Side-chain variants of a nanobody against a DUF4168 protein

The target was a DUF4168 domain-containing protein from Flavobacteriaceae.

Target sequence: MKKLLVLNLCFLSLIPLKSIAQSEIETKAISGAKLICNCTKTSLSKNSIDVVKLAEIYKSYNTNKKLLSKYNSDVQKINNKINLNYSTIESDIYACRSQFTQKYKSYLKNREFLSRIETIINNNPYTAGPKLIKTLAN

Starting nanobody, numbered sequentially along its chain: QGQLVESGGGLVQPGGSLRLSCADAGDNFSSKILAWYRQAPGKERELVARIFRAGGIEYADFVKGRFTISRDNAKSTLYLQMNSLKPEDTAMYYCARLDSLLSLEEYWGQGTRVTVSA

Folding the sequences together gives this model.
Amino acid sequence: MKKLLVLNLCFLSLIPLKSIAQSEIETKAISGAKLICNCTKTSLSKNSIDVVKLAEIYKSYNTNKKLLSKYNSDVQKINNKINLNYSTIESDIYACRSQFTQKYKSYLKNREFLSRIETIINNNPYTAGPKLIKTLAN
Amino acid sequence: QGQLVESGGGLVQPGGSLRLSCADAGDNFSSKILAWYRQAPGKERELVARIFRAGGIEYADFVKGRFTISRDNAKSTLYLQMNSLKPEDTAMYYCARLDSLLSLEEYWGQGTRVTVSA
């Protein structure tokens, strides 16, 4: 009884406090990733990239590659737009990074926060899609 | 990941010129985003200039046409030509590199000292 009561009290006290702290880091990482991904999407769209088709191509690549052949023309069209506007796209996406690092400055030394962000942006069609387009257009 | 090595710093009089170099021993230099930063004693590190893969360039306002950033992809070397140097340009100058546009970690060299005094 004594060991069980002490274990339960320590367990309950640790679990809620640890869960709250992990929830804050995850919540901030999701918000930060949203900022980067939305800003990147807007930057691509501003530079005449068909972000709807980009997302469809990205989804097809990751779920059913047999569907990619129906996007051959779209891949080439998007690749051409990226190449034509490359300097402006590069500058605009870098500005997205700068906005993120300014807003989340206090989290930039937290390895869990950074790891969560990198996982999200490496799996998002707008932040990961342009590299895929270049590969597919080759 | 290759080491960044700065050189070309030194003592120069006001109005003088220096050319800083940064050699990148790593792979794929042409795909990197490169920058010069500086840090004066007791101050925070600040951007001087950045050069993108496509040749786009960003200068800090205090540069006012006095400095020119450039890159030589064949030599894997970044340059900063500094003209019309002023005493307030005295700082440690650092080469910095991002491996991709959305990399959250920036790699830094050890720095080269620039001193501008009469």
């Amino acid at each position: 009884m004594k060991k069980l009561l002490v274990l339960n009290l320590c367990f309950l006290s640790l679990i809620p406090l640890k869960s709250i702290a992990q929830s804050e880091i995850e919540t901030k990482a999701i918000s930060g990733a949203k900022l980067i991904c939305n800003c990147t999407k807007t930057s691509l769209s501003k530079n005449s990239i068909d972000v709807v088709k980009l997302a469809e191509i990205y989804k097809s690549y990751n779920t059913n590659k047999k569907l990619l052949s129906k996007y051959n023309s779209d891949v080439q069209k998007i690749n051409n737009k990226i190449n034509l506007n490359y300097s402006t796209i590069e500058s605009d996406i870098y500005a997205c990074r700068s906005q993120f690092t300014q807003k989340y400055k206090s989290y930039l030394k937290n390895r869990e926060f950074l790891s969560r962000i990198e996982t999200i942006i490496n799996n998002n069609p707008y932040t990961a899609g342009p590299k895929l387009i270049k590969t597919l257009a080759n | 990941q290759g080491q960044l090595v700065e050189s070309g710093g030194g003592l120069v009089q006001p109005g003088g010129s220096l050319r800083l170099s940064c050699a990148d021993a790593g792979d794929n230099f042409s795909s990197k985003i490169l920058a010069w930063y500086r840090q004066a004693p007791g101050k925070e590190r600040e951007l001087v200039a950045r050069i993108f893969r496509a040749g786009g360039i960003e200068y800090a306002d205090f540069v006012k046409g006095r400095f020119t950033i450039s890159r030589d992809n064949a030599k894997s070397t970044l340059y900063l030509q500094m003209n019309s140097l002023k005493p307030e340009d005295t700082a440690m100058y650092y080469c910095a590199r991002l491996d991709s546009l959305l990399s959250l970690e920036e790699y830094w060299g050890q720095g080269t000292r620039v001193t501008v005094s009469a």

All structures and binding outcomes described here were computed, and none was measured.

The first step changed the binder's glycine 56 to lysine and leucine 101 to glutamine. Gly56, in CDR2, had only grazed target Ser87, while Leu101, in CDR3, had rested against target Glu90 and Ile93. The sequence containing both mutations was predicted to bind more tightly and became the running best. Lys56 lay against target Ser91 and hydrogen-bonded to it, and Gln101 kept leucine's contacts while adding target Tyr94. Elsewhere, binder Phe52 gained target Ser91 and binder Leu102 lost target Ile36. Both new side chains plausibly suited this partly polar helical surface, but neither could be credited alone.

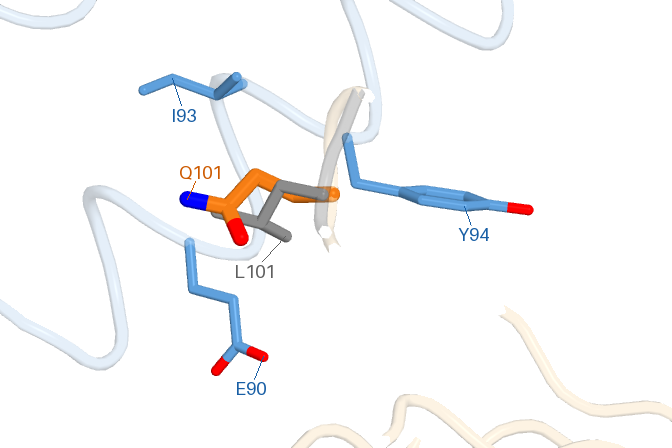
Leucine 101 to glutamine near target Glu90, Ile93 and Tyr94, with the old side chain gray, the new one orange and target residues blue. Dashes in these pictures mark polar contacts in a single prediction; the discussion ignores those that don't recur across predictions.

The next step changed arginine 50 to serine in CDR2. Arg50 had leaned on target Tyr94 and formed a hydrogen bond with it. Given this mutation, predicted binding dropped steeply. No reliable placement of the binder emerged, perhaps because serine, although able to hydrogen-bond, was too short to reach the tyrosine.

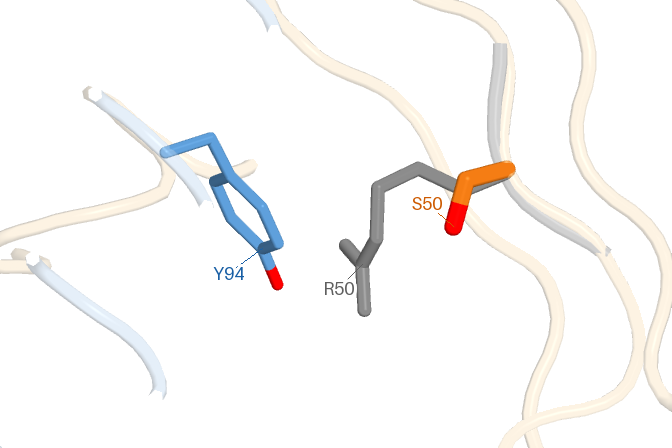
Arginine 50 to serine beside target Tyr94, with the variant laid onto the earlier design's pose.

Changing arginine 50 to alanine put a methyl group in place of the same partner of target Tyr94. In sum, this was a large predicted setback. The complex was again uncertain, suggesting that a small nonpolar side chain served no better than a small polar one. Arg50 stayed.

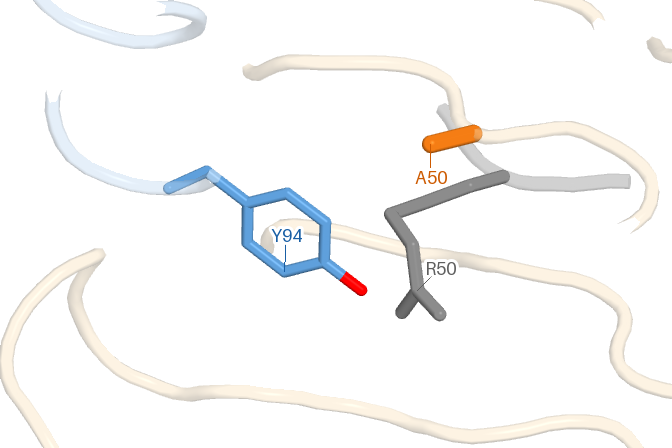
Arginine 50 to alanine beside target Tyr94.

The fourth step changed arginine 53 to phenylalanine and glutamine 101 to isoleucine. Arg53, in CDR2, had touched target Tyr86 and Glu90, with a hydrogen bond to the former and a backbone hydrogen bond to the latter. Gln101 had contacted target Glu90, Ile93 and Tyr94. The variant was expected to bind more loosely than the running best. Most contacts survived, but the bond to Tyr86 disappeared and binder Phe52 left target Ser91. The more hydrophobic pair apparently offered nothing in return, though the cost could not be assigned to either mutation.

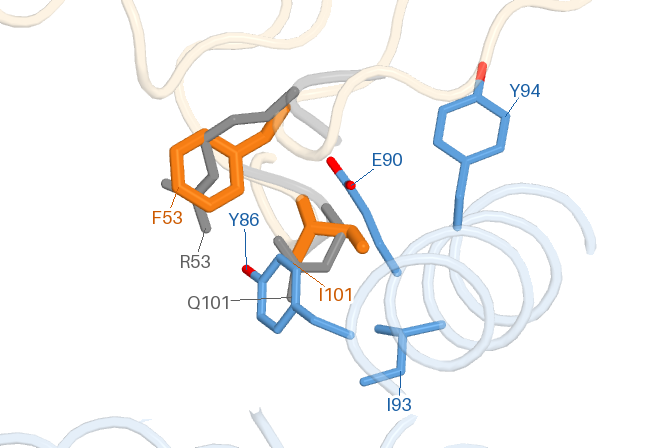
Arginine 53 to phenylalanine and glutamine 101 to isoleucine, with target Tyr86, Glu90, Ile93 and Tyr94.

Glutamine 101 to tyrosine was then tried alone, at the same site against target Glu90, Ile93 and Tyr94. The resulting sequence was predicted to bind more loosely. Tyr101 retained those neighbors, but binder Arg53 now lay near target Lys134. Repulsion between these positive charges may have contributed.

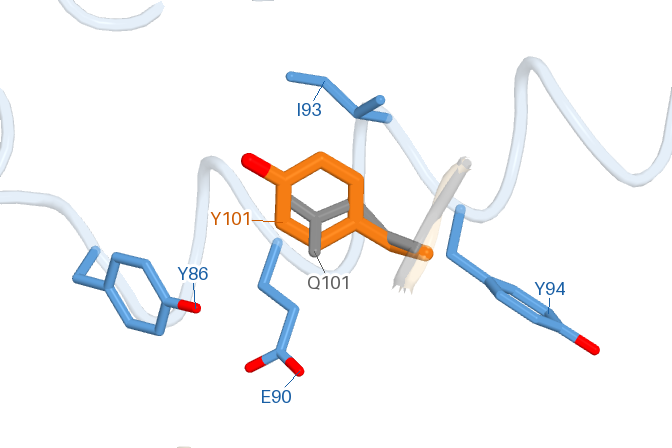
Glutamine 101 to tyrosine among target Tyr86, Glu90, Ile93 and Tyr94.

The sixth step changed glutamate 105 to aspartate, at a CDR3 position with no consistent target contact. With this mutation, computed binding fell. Asp105 formed a salt bridge with target Arg111 but also approached target Glu118. The neighboring negative charge, together with the cost of stripping water from charged groups, may have outweighed the attraction.

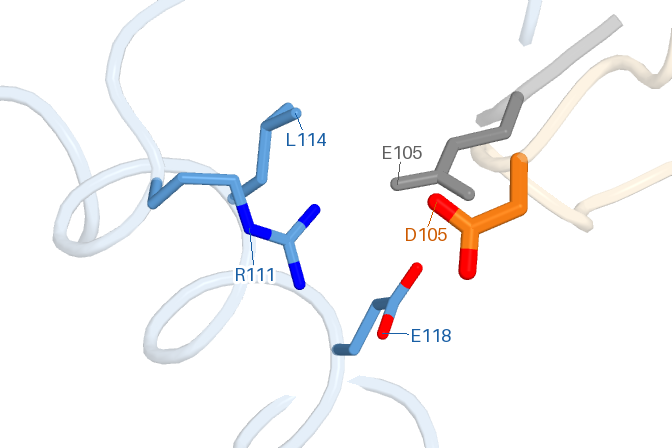
Glutamate 105 to aspartate, with target Arg111, Leu114 and Glu118.

Arginine 50 to glycine removed the whole side chain that had bonded to target Tyr94. The prediction amounted to a severe setback, with no dependable bound arrangement. Alongside serine and alanine, this suggested that the position needed arginine's reach, its hydrogen bonding, or both.

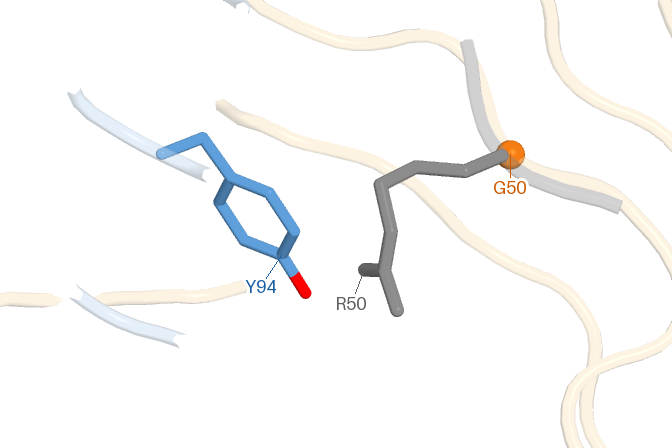
Arginine 50 to glycine beside target Tyr94, with the variant superimposed on the earlier design's pose.

The eighth step combined alanine 54 to leucine in CDR2 with leucine 104 to tyrosine in CDR3. Ala54 had nestled against target Tyr86 and Ser87, with a backbone hydrogen bond to Glu90. Leu104 had met target Phe100, Leu114 and Ile117. This binder was modelled as far looser than the running best, and its position was unresolved. Either larger side chain might have crowded its site, but their effects were not separated.

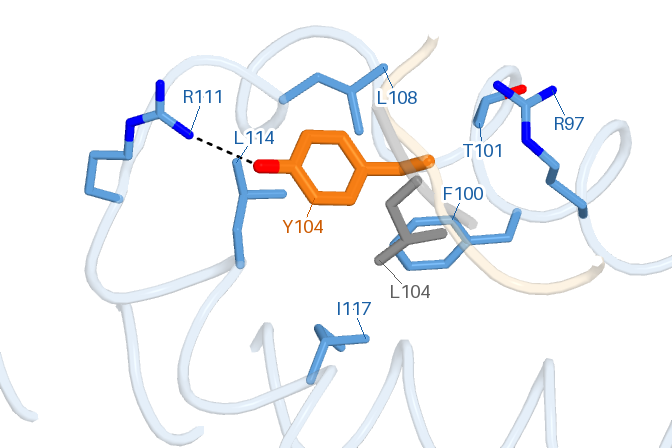
Leucine 104 to tyrosine, with target residues including Arg97, Phe100, Leu114 and Ile117.

Next came leucine 98 to valine in CDR3, where leucine had touched target Tyr94 and Arg97. The sequence containing valine was predicted to bind more tightly and became the running best. Val98 kept only the Arg97 contact, but binder Ile33 now reached Tyr94, and binder Leu104 gained a backbone hydrogen bond to Arg97. The shorter side chain probably let other parts of the binder settle closer.

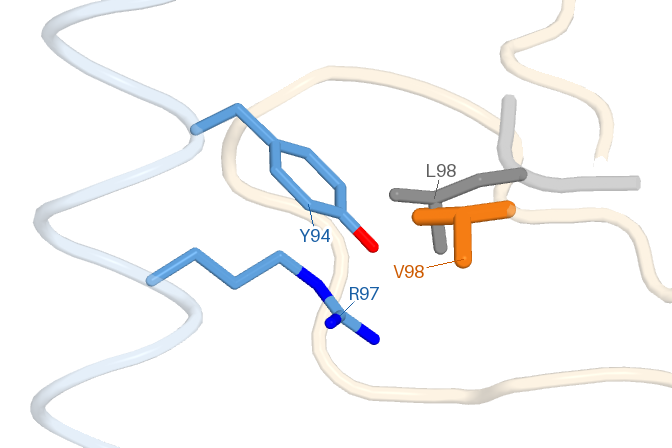
Leucine 98 to valine beside target Tyr94 and Arg97.

The tenth step changed serine 103 to aspartate. Ser103, in CDR3, had made a backbone hydrogen bond to target Arg97. Given aspartate, predicted binding dropped. The backbone bond persisted and no salt bridge appeared, while binder Gln101 lost target Glu90 and binder Leu104 lost target Leu114. The added charge seemed to unsettle the loop without finding a partner.

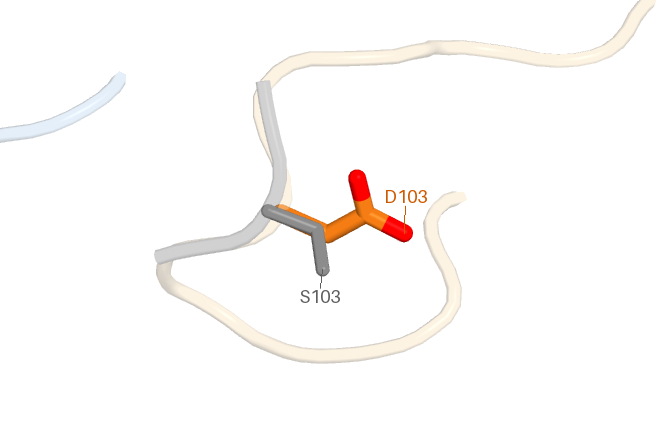
Serine 103 to aspartate, with no target residue close enough to be drawn.

Arginine 53 to serine followed. In the running best, Arg53 had a hydrogen bond to target Tyr86, plus a salt bridge and a backbone hydrogen bond to target Glu90. Overall, the mutation was a predicted improvement, and it was carried forward. Ser53 gave up the Tyr86 bond and the salt bridge, but bonded to Glu90 through both side chain and backbone, and binder Ile33 also reached Glu90. A compact hydrogen-bond donor may have fitted this glutamate better than a long, flexible, charged one.

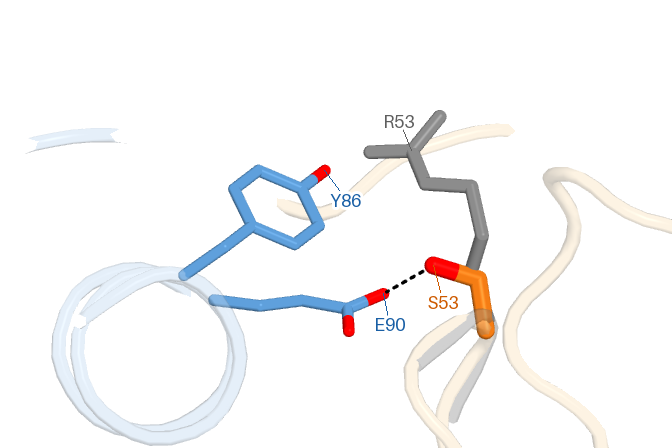
Arginine 53 to serine beside target Tyr86 and Glu90.

The twelfth step changed lysine 56 to asparagine and leucine 102 to serine. Lys56 had bonded to target Ser91, and Leu102, in CDR3, had lain against target Ile93 and Thr127. The variant was expected to bind much more loosely than the running best. Asn56 bonded instead to the backbone of target Ser87, while Ser102 made no lasting contact. Lost hydrophobic packing was a plausible cause, although the change at position 56 could also have mattered.

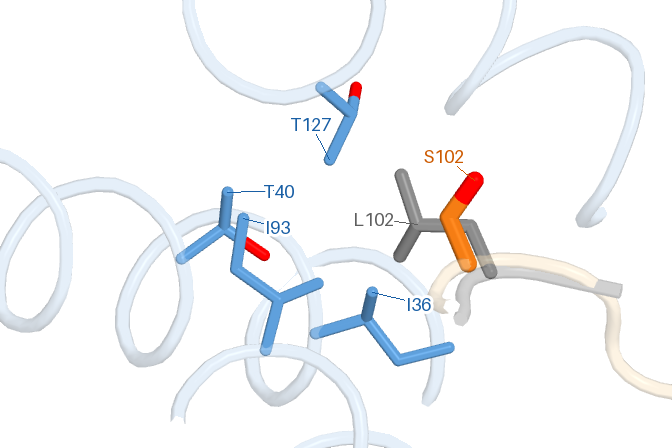
Leucine 102 to serine, with target Ile36, Thr40, Ile93 and Thr127.

Phenylalanine 52 to arginine was then paired with lysine 56 to asparagine. Phe52, in CDR2, had covered target Glu90, Ser91 and Tyr94, and Lys56 had engaged Ser91. The sequence containing this pair was predicted to bind far more loosely and could not be placed with confidence. Arginine may have replaced the ring's packing poorly, but Asn56 had also been present in the preceding step and remained a possible cause.

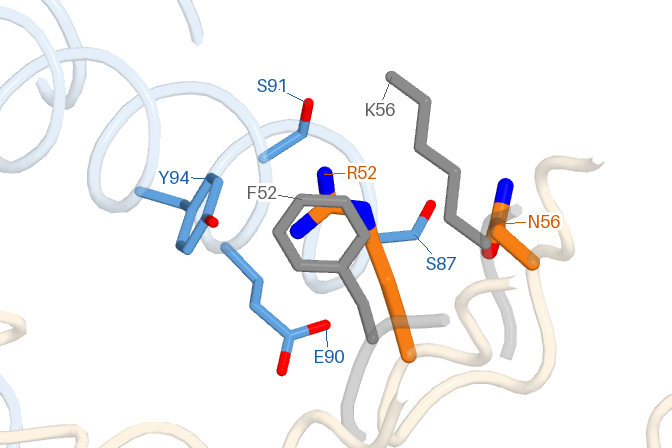
Phenylalanine 52 to arginine and lysine 56 to asparagine, with target Ser87, Glu90, Ser91 and Tyr94.

The fourteenth step changed glutamine 101 to proline, again opposite target Glu90, Ile93 and Tyr94. With proline, predicted binding stayed about level, and the running best kept glutamine. Pro101 held Glu90 and Ile93 but lost Tyr94. Glutamine's amide therefore seemed dispensable, and a stiffer loop may have offset the missing contact.

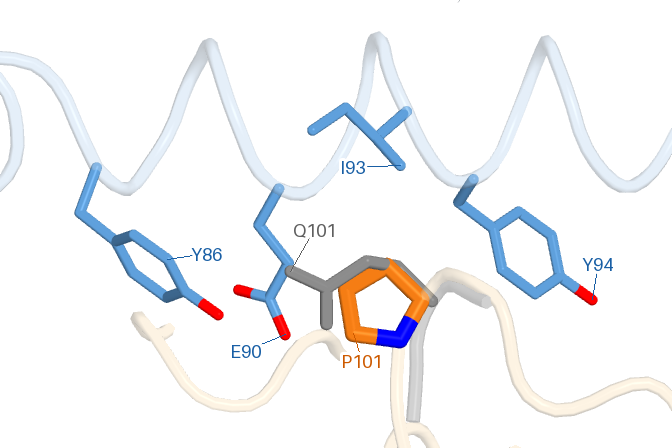
Glutamine 101 to proline among target Tyr86, Glu90, Ile93 and Tyr94.

Leucine 104 to glutamate altered a residue that had sat against target Phe100 and Ile117, with a backbone hydrogen bond to Arg97. The computed result was a major setback. The binder shifted, and Glu104 merely brushed target Arg97 and Thr101. Binder Val98 lost Arg97, and binder Gln101 lost target Glu90 and Ile93. The hydrophobic patch probably could not accommodate a carboxylate, which is costly to remove from water.

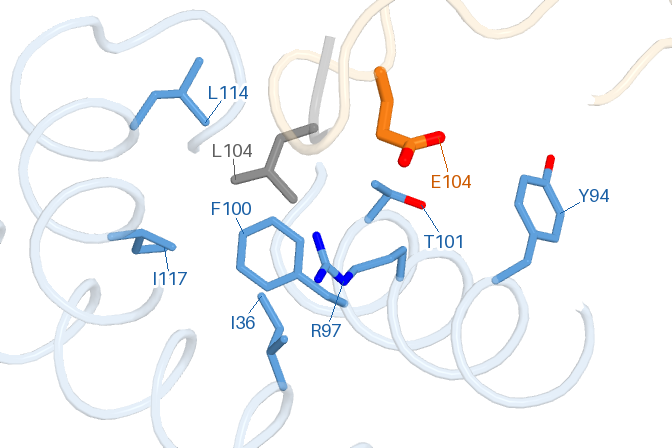
Leucine 104 to glutamate, with target residues including Arg97, Phe100, Thr101 and Ile117.

The sixteenth step changed valine 98 to proline, where valine had rested on target Arg97. This binder was modelled as much looser than the running best. Pro98 had no persistent contact, and binder Gln101 parted from target Glu90, Ile93 and Tyr94. Proline restricts the backbone and lacks an amide hydrogen, so it may have distorted CDR3 here despite being tolerated at position 101.

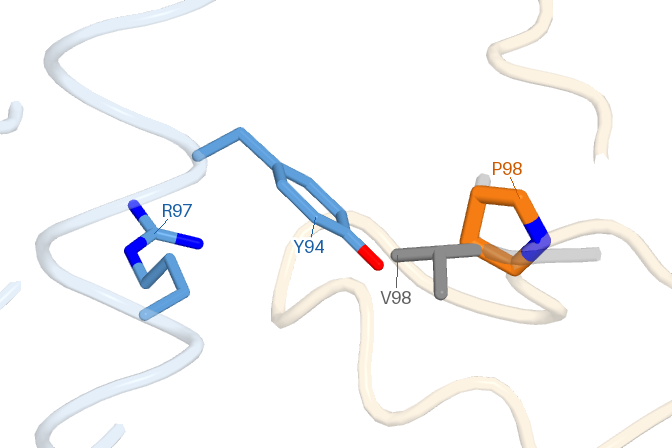
Valine 98 to proline beside target Tyr94 and Arg97.

Another step joined isoleucine 33 to phenylalanine in CDR1 with glutamate 106 to threonine in CDR3. Ile33 had pressed against target Glu90 and Tyr94, whereas Glu106 had only skimmed target Tyr94 and Arg97. The sequence containing both was predicted to bind far more loosely. No trustworthy complex resulted, so contacts could not explain the loss. Crowding by the ring was possible, but neither mutation was tested alone.

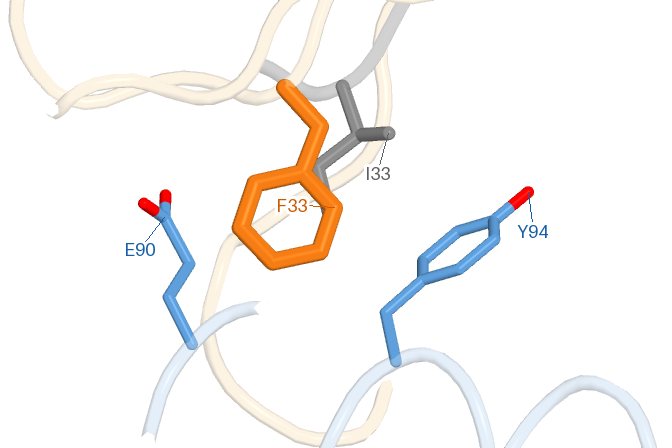
Isoleucine 33 to phenylalanine beside target Glu90 and Tyr94.

The eighteenth step changed isoleucine 33 to lysine and lysine 56 to serine. Ile33 had contacted target Glu90 and Tyr94, and Lys56 had bonded to target Ser91. Given these mutations, predicted binding fell sharply, and the binder's placement was uncertain. A charge in a packed site, a shorter reach at position 56, or both might have been responsible.

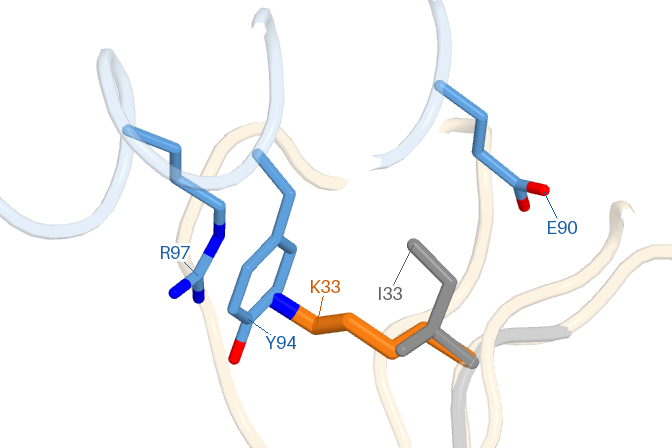
Isoleucine 33 to lysine, laid onto the earlier design's pose, with target Glu90, Tyr94 and Arg97.

The overall best was the design from the eleventh step, carrying Ser53, Lys56, Val98 and Gln101. It ranked far above the start, with a confidently predicted interface.

Final nanobody sequence: QGQLVESGGGLVQPGGSLRLSCADAGDNFSSKILAWYRQAPGKERELVARIFSAGKIEYADFVKGRFTISRDNAKSTLYLQMNSLKPEDTAMYYCARVDSQLSLEEYWGQGTRVTVSA

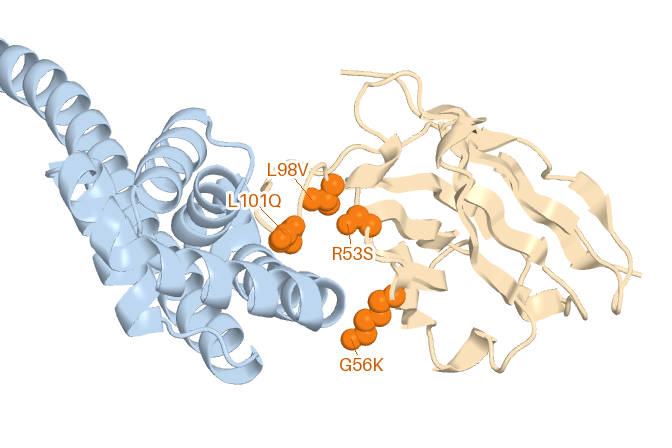
The whole final complex, with the target pale blue, the binder pale orange and side chains that differ from the start as orange spheres.

The predictions favored a binder fitted closely to the target's helical surface around Glu90, Tyr94 and Arg97. In CDR2, they favored the long Arg50 against target Tyr94 and the small, polar Ser53 against target Glu90. Aromatic Phe52, small Ala54, Lys56 reaching target Ser91, and aliphatic Ile33 in CDR1 completed that face, although the evidence for each came only from paired mutations.

In CDR3, the predictions favored compact Val98 beside target Arg97 and hydrophobic Leu104 on target Phe100 and Ile117. The best design also kept Leu102 on target Ile93 and Thr127, and backbone hydrogen bonds from binder positions 103 and 104 to Arg97. Position 101 accepted glutamine or proline more readily than tyrosine. The predictions disfavored small residues at position 50, proline at 98, acidic side chains at 103 or 104, and aspartate at 105. Close fit appeared to matter more than the mere presence of a salt bridge.